The starting design was a 124-residue nanobody directed at an archaeal protein of the DUF5611 family. No binder described here was made or assayed, and all structures and binding effects are computed predictions.

Target sequence: MKFDIKRGHGSSLEGDGLRKLMQDILGPVKEKDDGTLVTSFGATTQFEVKMLSKTVLSVVSESDKKASPEAMGESSKKYNKFMEAATGFNSKERTKRLKKKAKDGKL

Starting nanobody sequence: QVQLVESVGGLVQPGDSLRLSCAASGPISRFLVLAWFRQVPGKEREFVSHITEFLEIVYADSVEGRFTISRDSAKRTVYLQMNTLAPEDTAAYYCAAYDLSGWDDDSDSEVDSWGQGTLVTVSS

Predicted structure:
């Protein structure tokens, strides 16, 4: 899934910026050969993040379908904290952007 | 027609916790958002929280920090963990579903389906 990064925000993620942000909010980070950063947290078993450009963040996640509600809650809290910090858009702004993409047939 | 079934609510003491759940069934191919609303008798129904299929979350200011919304991996069940309950949280709680692509409705109703509601009472 591709998410918009607020203009001017992407420079904070360059270099080690994205890795440090993931480590601070989500947990220990591994790196794939193509530069994709990977972590896990709560019910989220695989969380893959890559900065595609200064304005586009790629996010792919997989979750434990049998996780407890407590673990699902941790995943939701950490995901939303990370996504606001990484994109510069809060959950309300990201929801509005998703609504526009759905209206435009881009979901 | 999408069907929404809430868990049984309850009577609790101030400071207690309670978890609500809501299971969605039926044709939900356009089902992108699950939400909780509540209605205090004599007041309008108010938004509590929503979670998108992509895990974007919004809370009403009155519950942020105390309530946690979550969604299972199959995205057919939504939960509301209510902590530090207070008498002002007494209400009928409703599960709701809506499709983000339905924005063209001039009635500006975004909710496609409602649950029957479940009563949560926090004693005063």
């Amino acid at each position: 899934m591709k998410f918009d990064i607020k203009r001017g925000h992407g420079s904070s993620l360059e270099g080690d910026g994205l890795r440090k942000l993931m480590q601070d909010i989500l947990g220990p980070v591994k790196e794939k050969d193509d530069g994709t950063l990977v972590t896990s947290f709560g019910a989220t078993t695989q969380f893959e993040v890559k900065m595609l450009s200064k304005t586009v963040l790629s996010v792919v996640s997989e979750s434990d379908k049998k996780a407890s509600p407590e673990a699902m809650g941790e995943s939701s809290k950490k995901y939303n904290k990370f996504m606001e910090a990484a994109t510069g858009f809060n959950s309300k702004e990201r929801t509005k952007r998703l609504k526009k993409k759905a209206k435009d047939g881009k979901l | 027609q999408v069907q929404l079934v809430e868990s049984v609510g309850g009577l609790v003491q101030p400071g207690d916790s309670l978890r609500l759940s809501c299971a969605a069934s039926g044709p939900i191919s356009r089902f992108l958002v699950l939400a909780w609303f509540r209605q205090v008798p004599g007041k309008e129904r108010e938004f509590v929280s929503h979670i998108t299929e992509f895990l974007e979350i919004v809370y009403a200011d009155s519950v942020e920090g105390r309530f946690t919304i979550s969604r299972d991996s199959a995205k057919r069940t939504v939960y509301l963990q209510m902590n530090t309950l207070a008498p002002e949280d007494t209400a009928a709680y409703y599960c709701a579903a809506y499709d983000l692509s339905g924005w063209d409705d001039d009635s500006d109703s975004e909710v496609d389906s409602w649950g029957q509601g479940t009563l949560v009472t926090v004693s005063s």

Both chains are numbered sequentially, without an antibody numbering scheme. The nanobody lay against a largely helical surface, with CDR2 residues 54 to 58 at the centre, meeting target residues that included Tyr79, Asn80, Ser91 and Arg94. On one side, its framework covered the target's Pro69 and Met72, and framework Arg19 formed a salt bridge with Glu70. On the other, CDR3 reached the target's Leu98, Lys99 and Ala102. Each variant was compared with the parent sequence, meaning the best design up to that point. All swaps were in the binder.

The first variant carried Phe31Ile, at a CDR1 residue with no steady target contact. The predicted binding outlook was negative. No reliable pose emerged, and the contacts did not explain why.

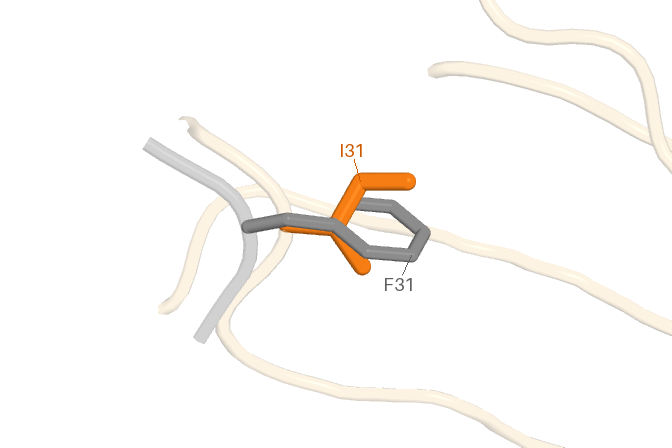
Phe31Ile, with no target residue near enough to draw; close-ups show the old side chain in gray, the new in orange and target residues in blue. In every panel, a dashed line is a polar contact in that particular model; the text goes by what most predictions agree on, which may be fewer bonds.

Val58Ala shortened a CDR2 side chain that rested on the target's Ser91 and Lys92. Compared with the parent sequence, it was predicted to reduce affinity. The variant could not be placed with confidence, perhaps because a lone methyl group left that patch poorly filled.

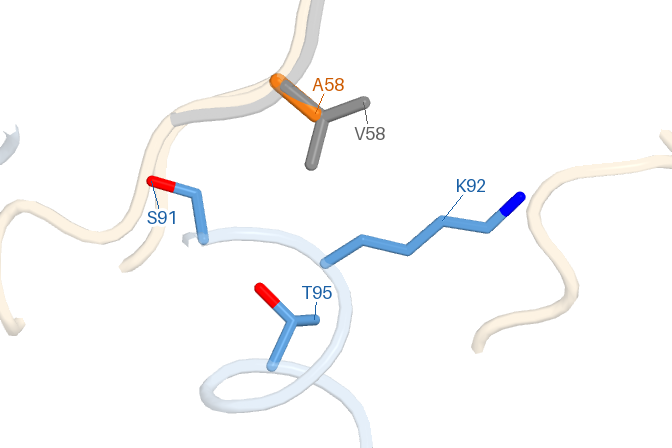
Val58Ala laid onto the earlier pose, with target Ser91, Lys92 and Thr95.

Gly102Asp altered a CDR3 residue that made no lasting contact. The modelled interface was better than that of the parent sequence, and the swap was kept. Asp102 also stayed clear of the target, but neighbouring Trp103 gained packing against the target's Lys96. Replacing a flexible glycine may have steadied the loop.

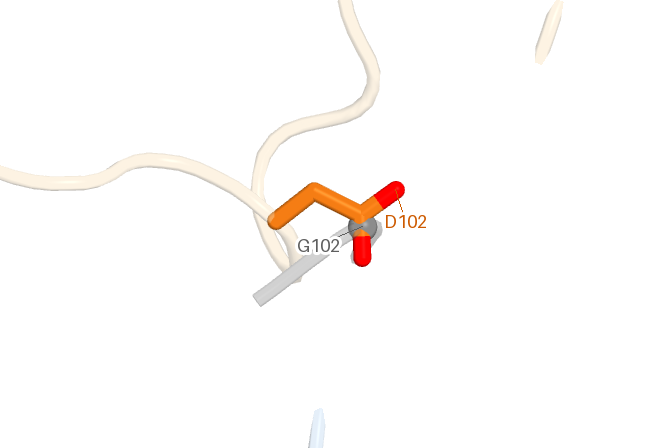
Gly102Asp, with no target residue near enough to draw.

Leu55Phe and Glu56Asp were introduced together in CDR2. Leu55 had packed against the target's Tyr79, while Glu56 had hydrogen-bonded to that tyrosine, formed a salt bridge with Arg94, and lain against both residues and Leu98. With this pair, the predicted interaction was severely undermined. The pose became uncertain, and the effects of the two swaps could not be separated.

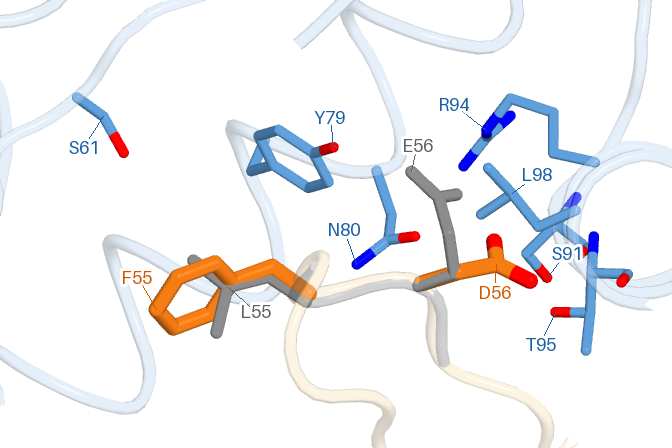
Leu55Phe and Glu56Asp laid onto the earlier pose, with target residues including Tyr79, Asn80 and Arg94.

Glu56Asp was then made alone, at the same contacts with target Tyr79, Arg94 and Leu98. Swapping in aspartate was expected to leave a much weaker binder. Again no dependable pose was found. Aspartate keeps the charge but is one methylene shorter, and this parent sequence may have relied on glutamate's reach.

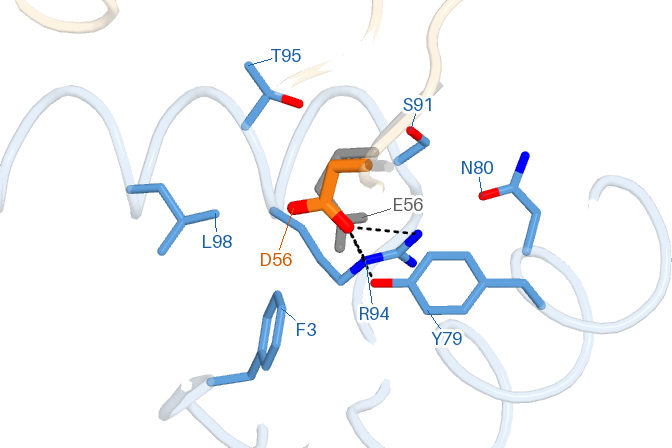
Glu56Asp, with target residues including Tyr79, Arg94 and Leu98.

Ser101Leu enlarged a CDR3 residue that only grazed the target's Lys99, Ala102 and Lys103. Following the swap, predicted binding was about as strong as before, and serine was retained. Leucine packed against Ala102 and Lys103, but binder residues Glu56, Ile57 and Trp103 each lost some packing, which may have offset the gain.

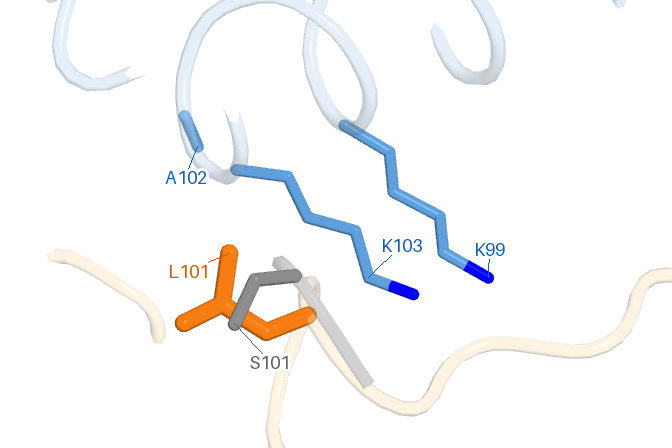
Ser101Leu, with target Lys99, Ala102 and Lys103.

Val58His in CDR2 was combined with Leu100Val in CDR3. Val58 had touched the target's Lys92, and Leu100 had sat against Leu98 and Lys99. The computed binding outlook was negative. No convincing pose was obtained, and either the bulkier, more polar histidine or the shorter valine could have been responsible.

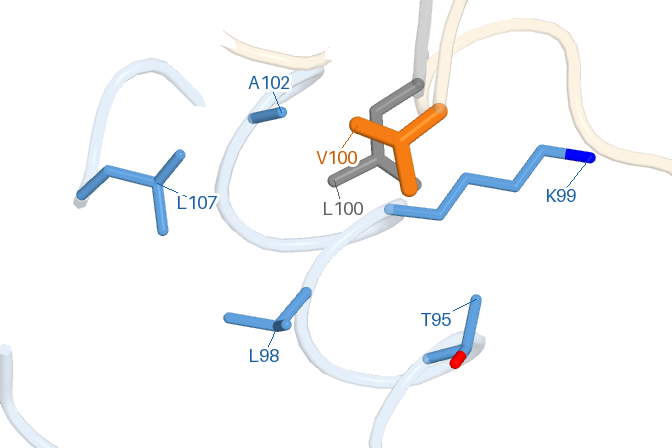
Leu100Val, with target residues including Leu98, Lys99 and Ala102.

Leu100Glu placed a charge where the binder met target Leu98 and Lys99. Relative to the parent sequence, it was predicted to reduce affinity sharply. The variant had no well-defined pose. Although lysine might seem a natural partner for glutamate, this site probably needed nonpolar packing against the leucine and the lysine's hydrocarbon stem.

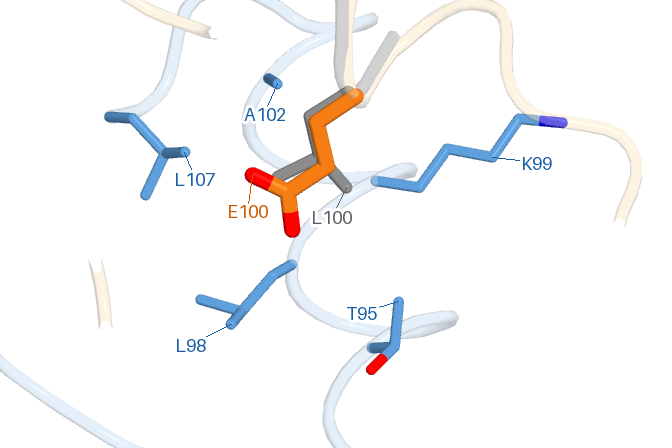
Leu100Glu laid onto the earlier pose, with target residues including Leu98 and Lys99.

The next variant paired Ile57Thr with Glu110Ser. In CDR2, Ile57 had packed against the target's Ser76 and Asn80 and made a backbone hydrogen bond to Ser91, whereas Glu110 in CDR3 had no steady contact. The modelled interface was far better than that of the parent sequence, and both swaps were carried forward. Thr57 kept the bond to Ser91 and added backbone and side-chain hydrogen bonds to Asn80, while Ser110 remained off the target. Threonine is branched like isoleucine, but its hydroxyl plausibly suited the polar asparagine better, although this variant alone could not assign the credit.

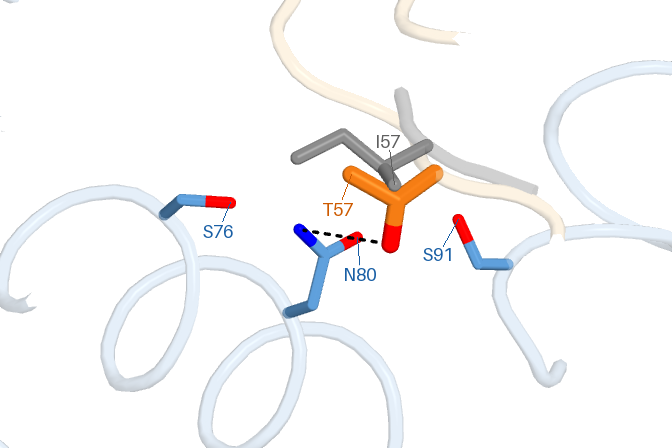
Ile57Thr, with target Ser76, Asn80 and Ser91.

Phe31Ile was revisited in the new parent sequence, where Phe31 now lay against the target's Ala102 and Leu107. The swap was predicted to undermine the interaction substantially. Isoleucine only brushed Leu107, and the binder's Phe54 lost its own contact with that residue. The larger ring seemed to hold a small hydrophobic cluster together.

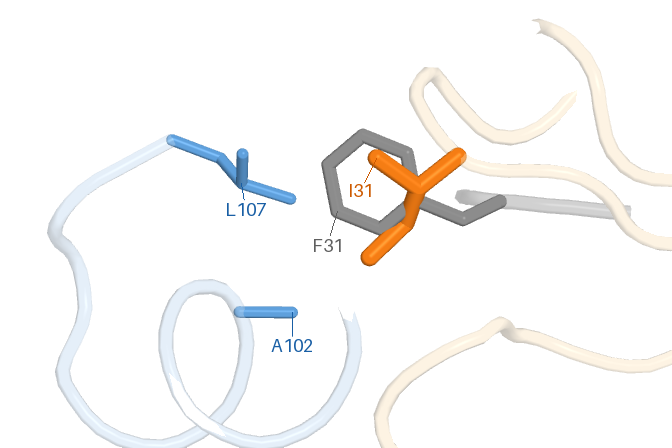
Phe31Ile, with target Ala102 and Leu107.

Thr57Ile reversed the change at the residue bonded to target Asn80 and Ser91, leaving Ser110 in place. Restoring isoleucine was expected to give a much weaker binder. It still touched Asn80 and bonded to Ser91, but the hydrogen bonds to Asn80 vanished, as did a backbone bond from framework Ile69 to the target's Ser76. This pointed to Thr57 as the main source of the earlier gain.

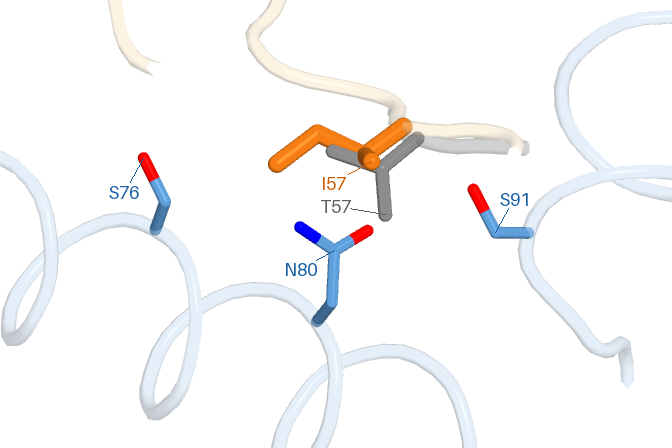
Thr57Ile, with target Ser76, Asn80 and Ser91.

Leu55Phe was next combined with Ser101Leu. Leu55 had packed on the target's Tyr79 and bonded through its backbone to Asn80, while Ser101 had skimmed Lys99, Ala102 and Lys103. Following these swaps, the binder was predicted to bind far more weakly. Leu101 packed against Ala102 and Lys103, but Phe55 held no steady contact. The binder also lost the Phe54 backbone bond to Tyr79 and the Arg19 salt bridge to Glu70. Since Ser101Leu had been neutral earlier, a poor fit of the phenylalanine ring was the likelier cause.

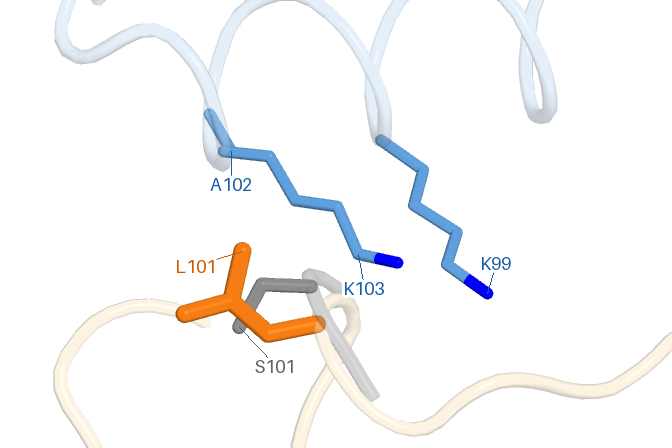
Ser101Leu, with target Lys99, Ala102 and Lys103.

Glu56Asp was tried again, now beside Thr57, with Glu56 still engaging target Tyr79, Arg94 and Leu98. The predicted binding outlook was positive, and this variant became the parent sequence. Asp56 retained only the salt bridge to Arg94, so the contacts did not account for the improvement. Possibly the added anchoring by Thr57 made glutamate's reach dispensable and let a less flexible side chain supply the charge. The same swap had thus gone in opposite directions in two backgrounds.

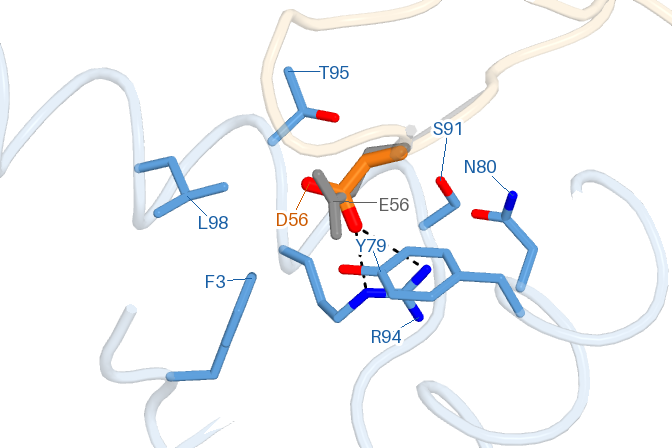
Glu56Asp, with target residues including Tyr79, Arg94 and Leu98.

Leu55Asp and Tyr59Trp were made together in CDR2. Leu55 had contacted the target's Tyr79 and Asn80, and Tyr59 had only just reached Ser76. Compared with the parent sequence, the pair was predicted to lower affinity greatly. Asp55 still touched Tyr79 but lacked the backbone bond to Asn80, and Trp59 made no stable contact. A carboxylate against an aromatic ring was a plausible liability, though neither swap was examined alone.

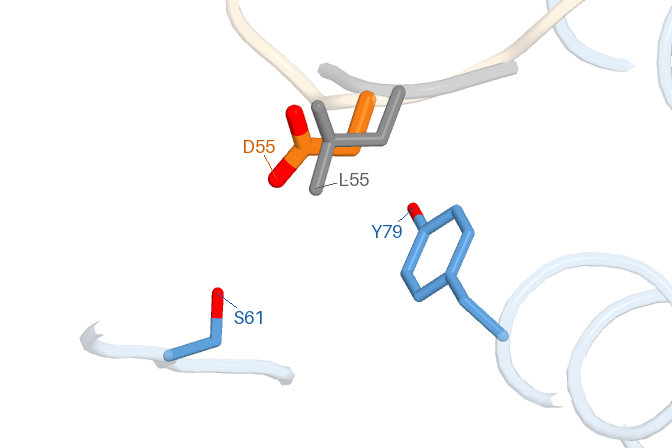
Leu55Asp, with target Ser61 and Tyr79.

Ser101Leu was repeated alone, with the serine still at the fringe of target Lys99, Ala102 and Lys103. The modelled interface was about equal to that of the parent sequence, and the swap was not adopted. Leucine again packed against Ala102 and Lys103 while the binder's Trp103 lost contact with Lys99, suggesting that one contact had been traded for another.

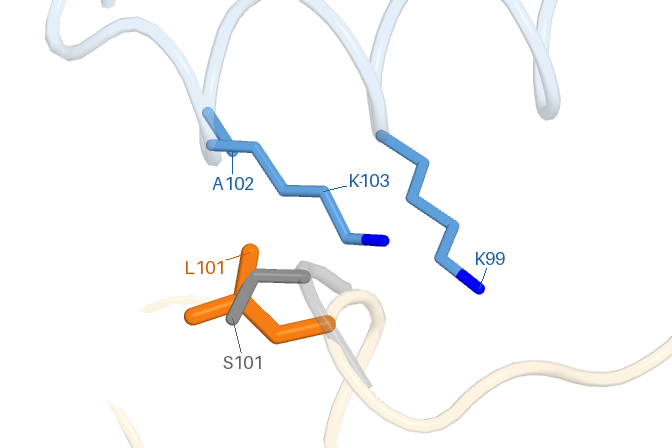
Ser101Leu, with target Lys99, Ala102 and Lys103.

Leu100Phe put an aromatic ring at the CDR3 position facing target Leu98 and Lys99. In the prediction, it badly undermined the interaction. No trustworthy pose remained. Together with the glutamate result, this suggested that the site needed leucine's shape as well as its nonpolar character.

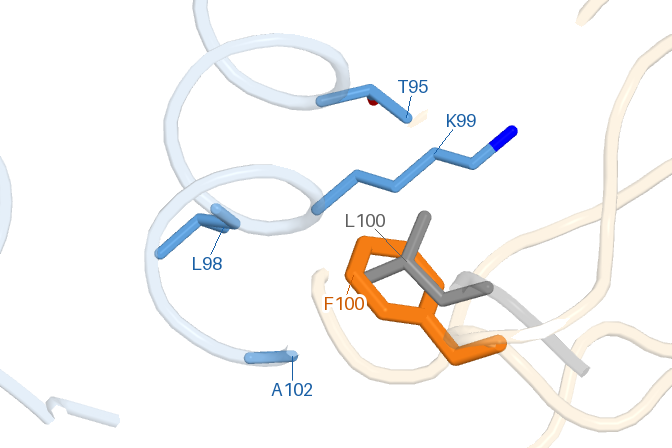
Leu100Phe, with target Thr95, Leu98, Lys99 and Ala102.

Leu32Thr changed a CDR1 residue without a steady target contact. Swapping in threonine was expected to leave a roughly equal binder, and leucine was retained. Thr32 likewise stayed off the target, which probably explained the tolerance, although the binder's framework Tyr79 lost its contact with target Met72.

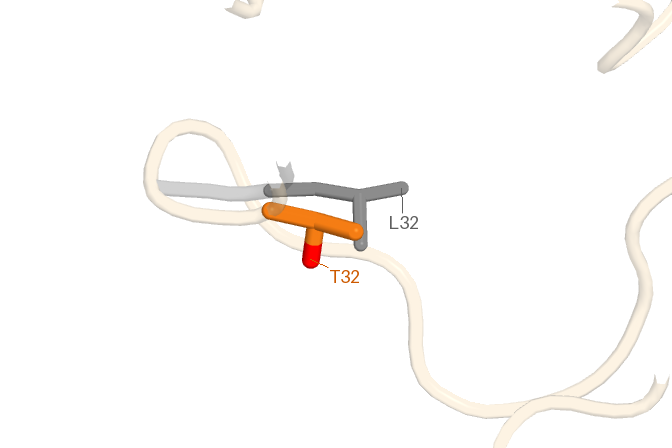
Leu32Thr, with no target residue near enough to draw.

Asp105Asn removed the charge from a CDR3 residue that formed a salt bridge with the target's Lys92. Following the swap, predicted binding was about as strong as before, and the parent sequence stood. Asn105 made no steady contact, but the binder's His50 gained a hydrogen bond and packing with Thr95, and Val58 touched Ser91. The salt bridge may have contributed little, or these contacts may have compensated.

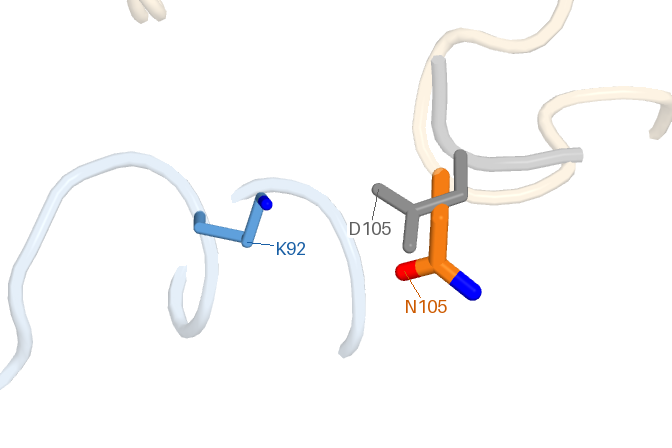
Asp105Asn, with target Lys92.

Phe54Arg replaced a CDR2 ring that packed against the target's Met1, Leu98 and Leu107, at a residue whose backbone bonded to Tyr79. The computed binding outlook was strongly negative. The variant could not be positioned reliably, presumably because a charged side chain was ill suited to this hydrophobic patch.

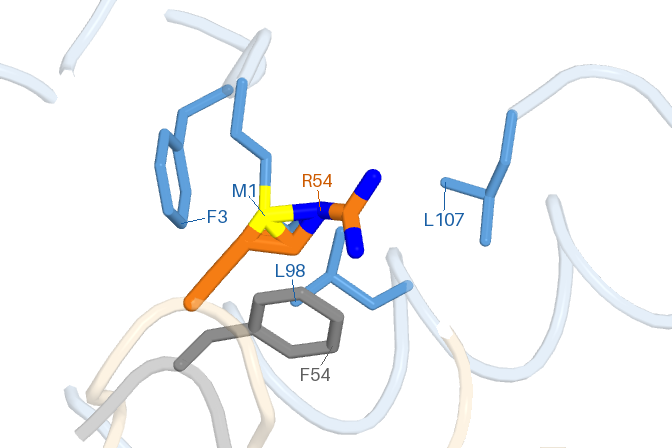
Phe54Arg, with target Met1, Phe3, Leu98 and Leu107.

The best design overall carried Glu56Asp, Ile57Thr, Gly102Asp and Glu110Ser. It was predicted to bind far better than the starting design, with a confidently modelled interface.

Final nanobody sequence: QVQLVESVGGLVQPGDSLRLSCAASGPISRFLVLAWFRQVPGKEREFVSHITEFLDTVYADSVEGRFTISRDSAKRTVYLQMNTLAPEDTAAYYCAAYDLSDWDDDSDSSVDSWGQGTLVTVSS

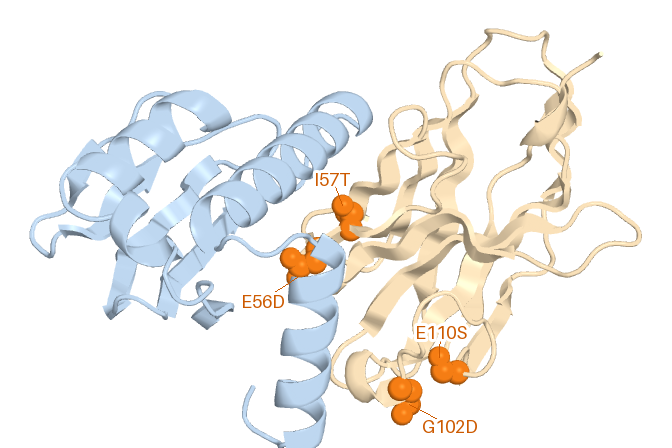
The final complex, with the target in pale blue, the binder in pale orange and the side chains that differ from the start as orange spheres.

The predictions favored an interface centred on binder residues 54 to 58. Phe54, together with Phe31, supplied aromatic cover for the target's hydrophobic patch around Leu107. Leucine was preferred at 55 against the target's Tyr79, threonine at 57 for hydrogen bonding to Asn80, and valine at 58 against Lys92. An acidic residue at 56 paired with Arg94, with aspartate favored only in the background containing Thr57 and Ser110. In CDR3, the models favored leucine at 100 against target Leu98 and Lys99, and aspartate over glycine at 102, beside a Trp103 that lay along the target's lysine-rich helix. Positions 32, 101 and 105 tolerated the swaps tried without benefit. The changes to avoid, on these predictions, were charge at 54 or 100, smaller side chains at 31 or 58, loss of the hydroxyl at 57, and an aromatic ring at 100 or, probably, at 55.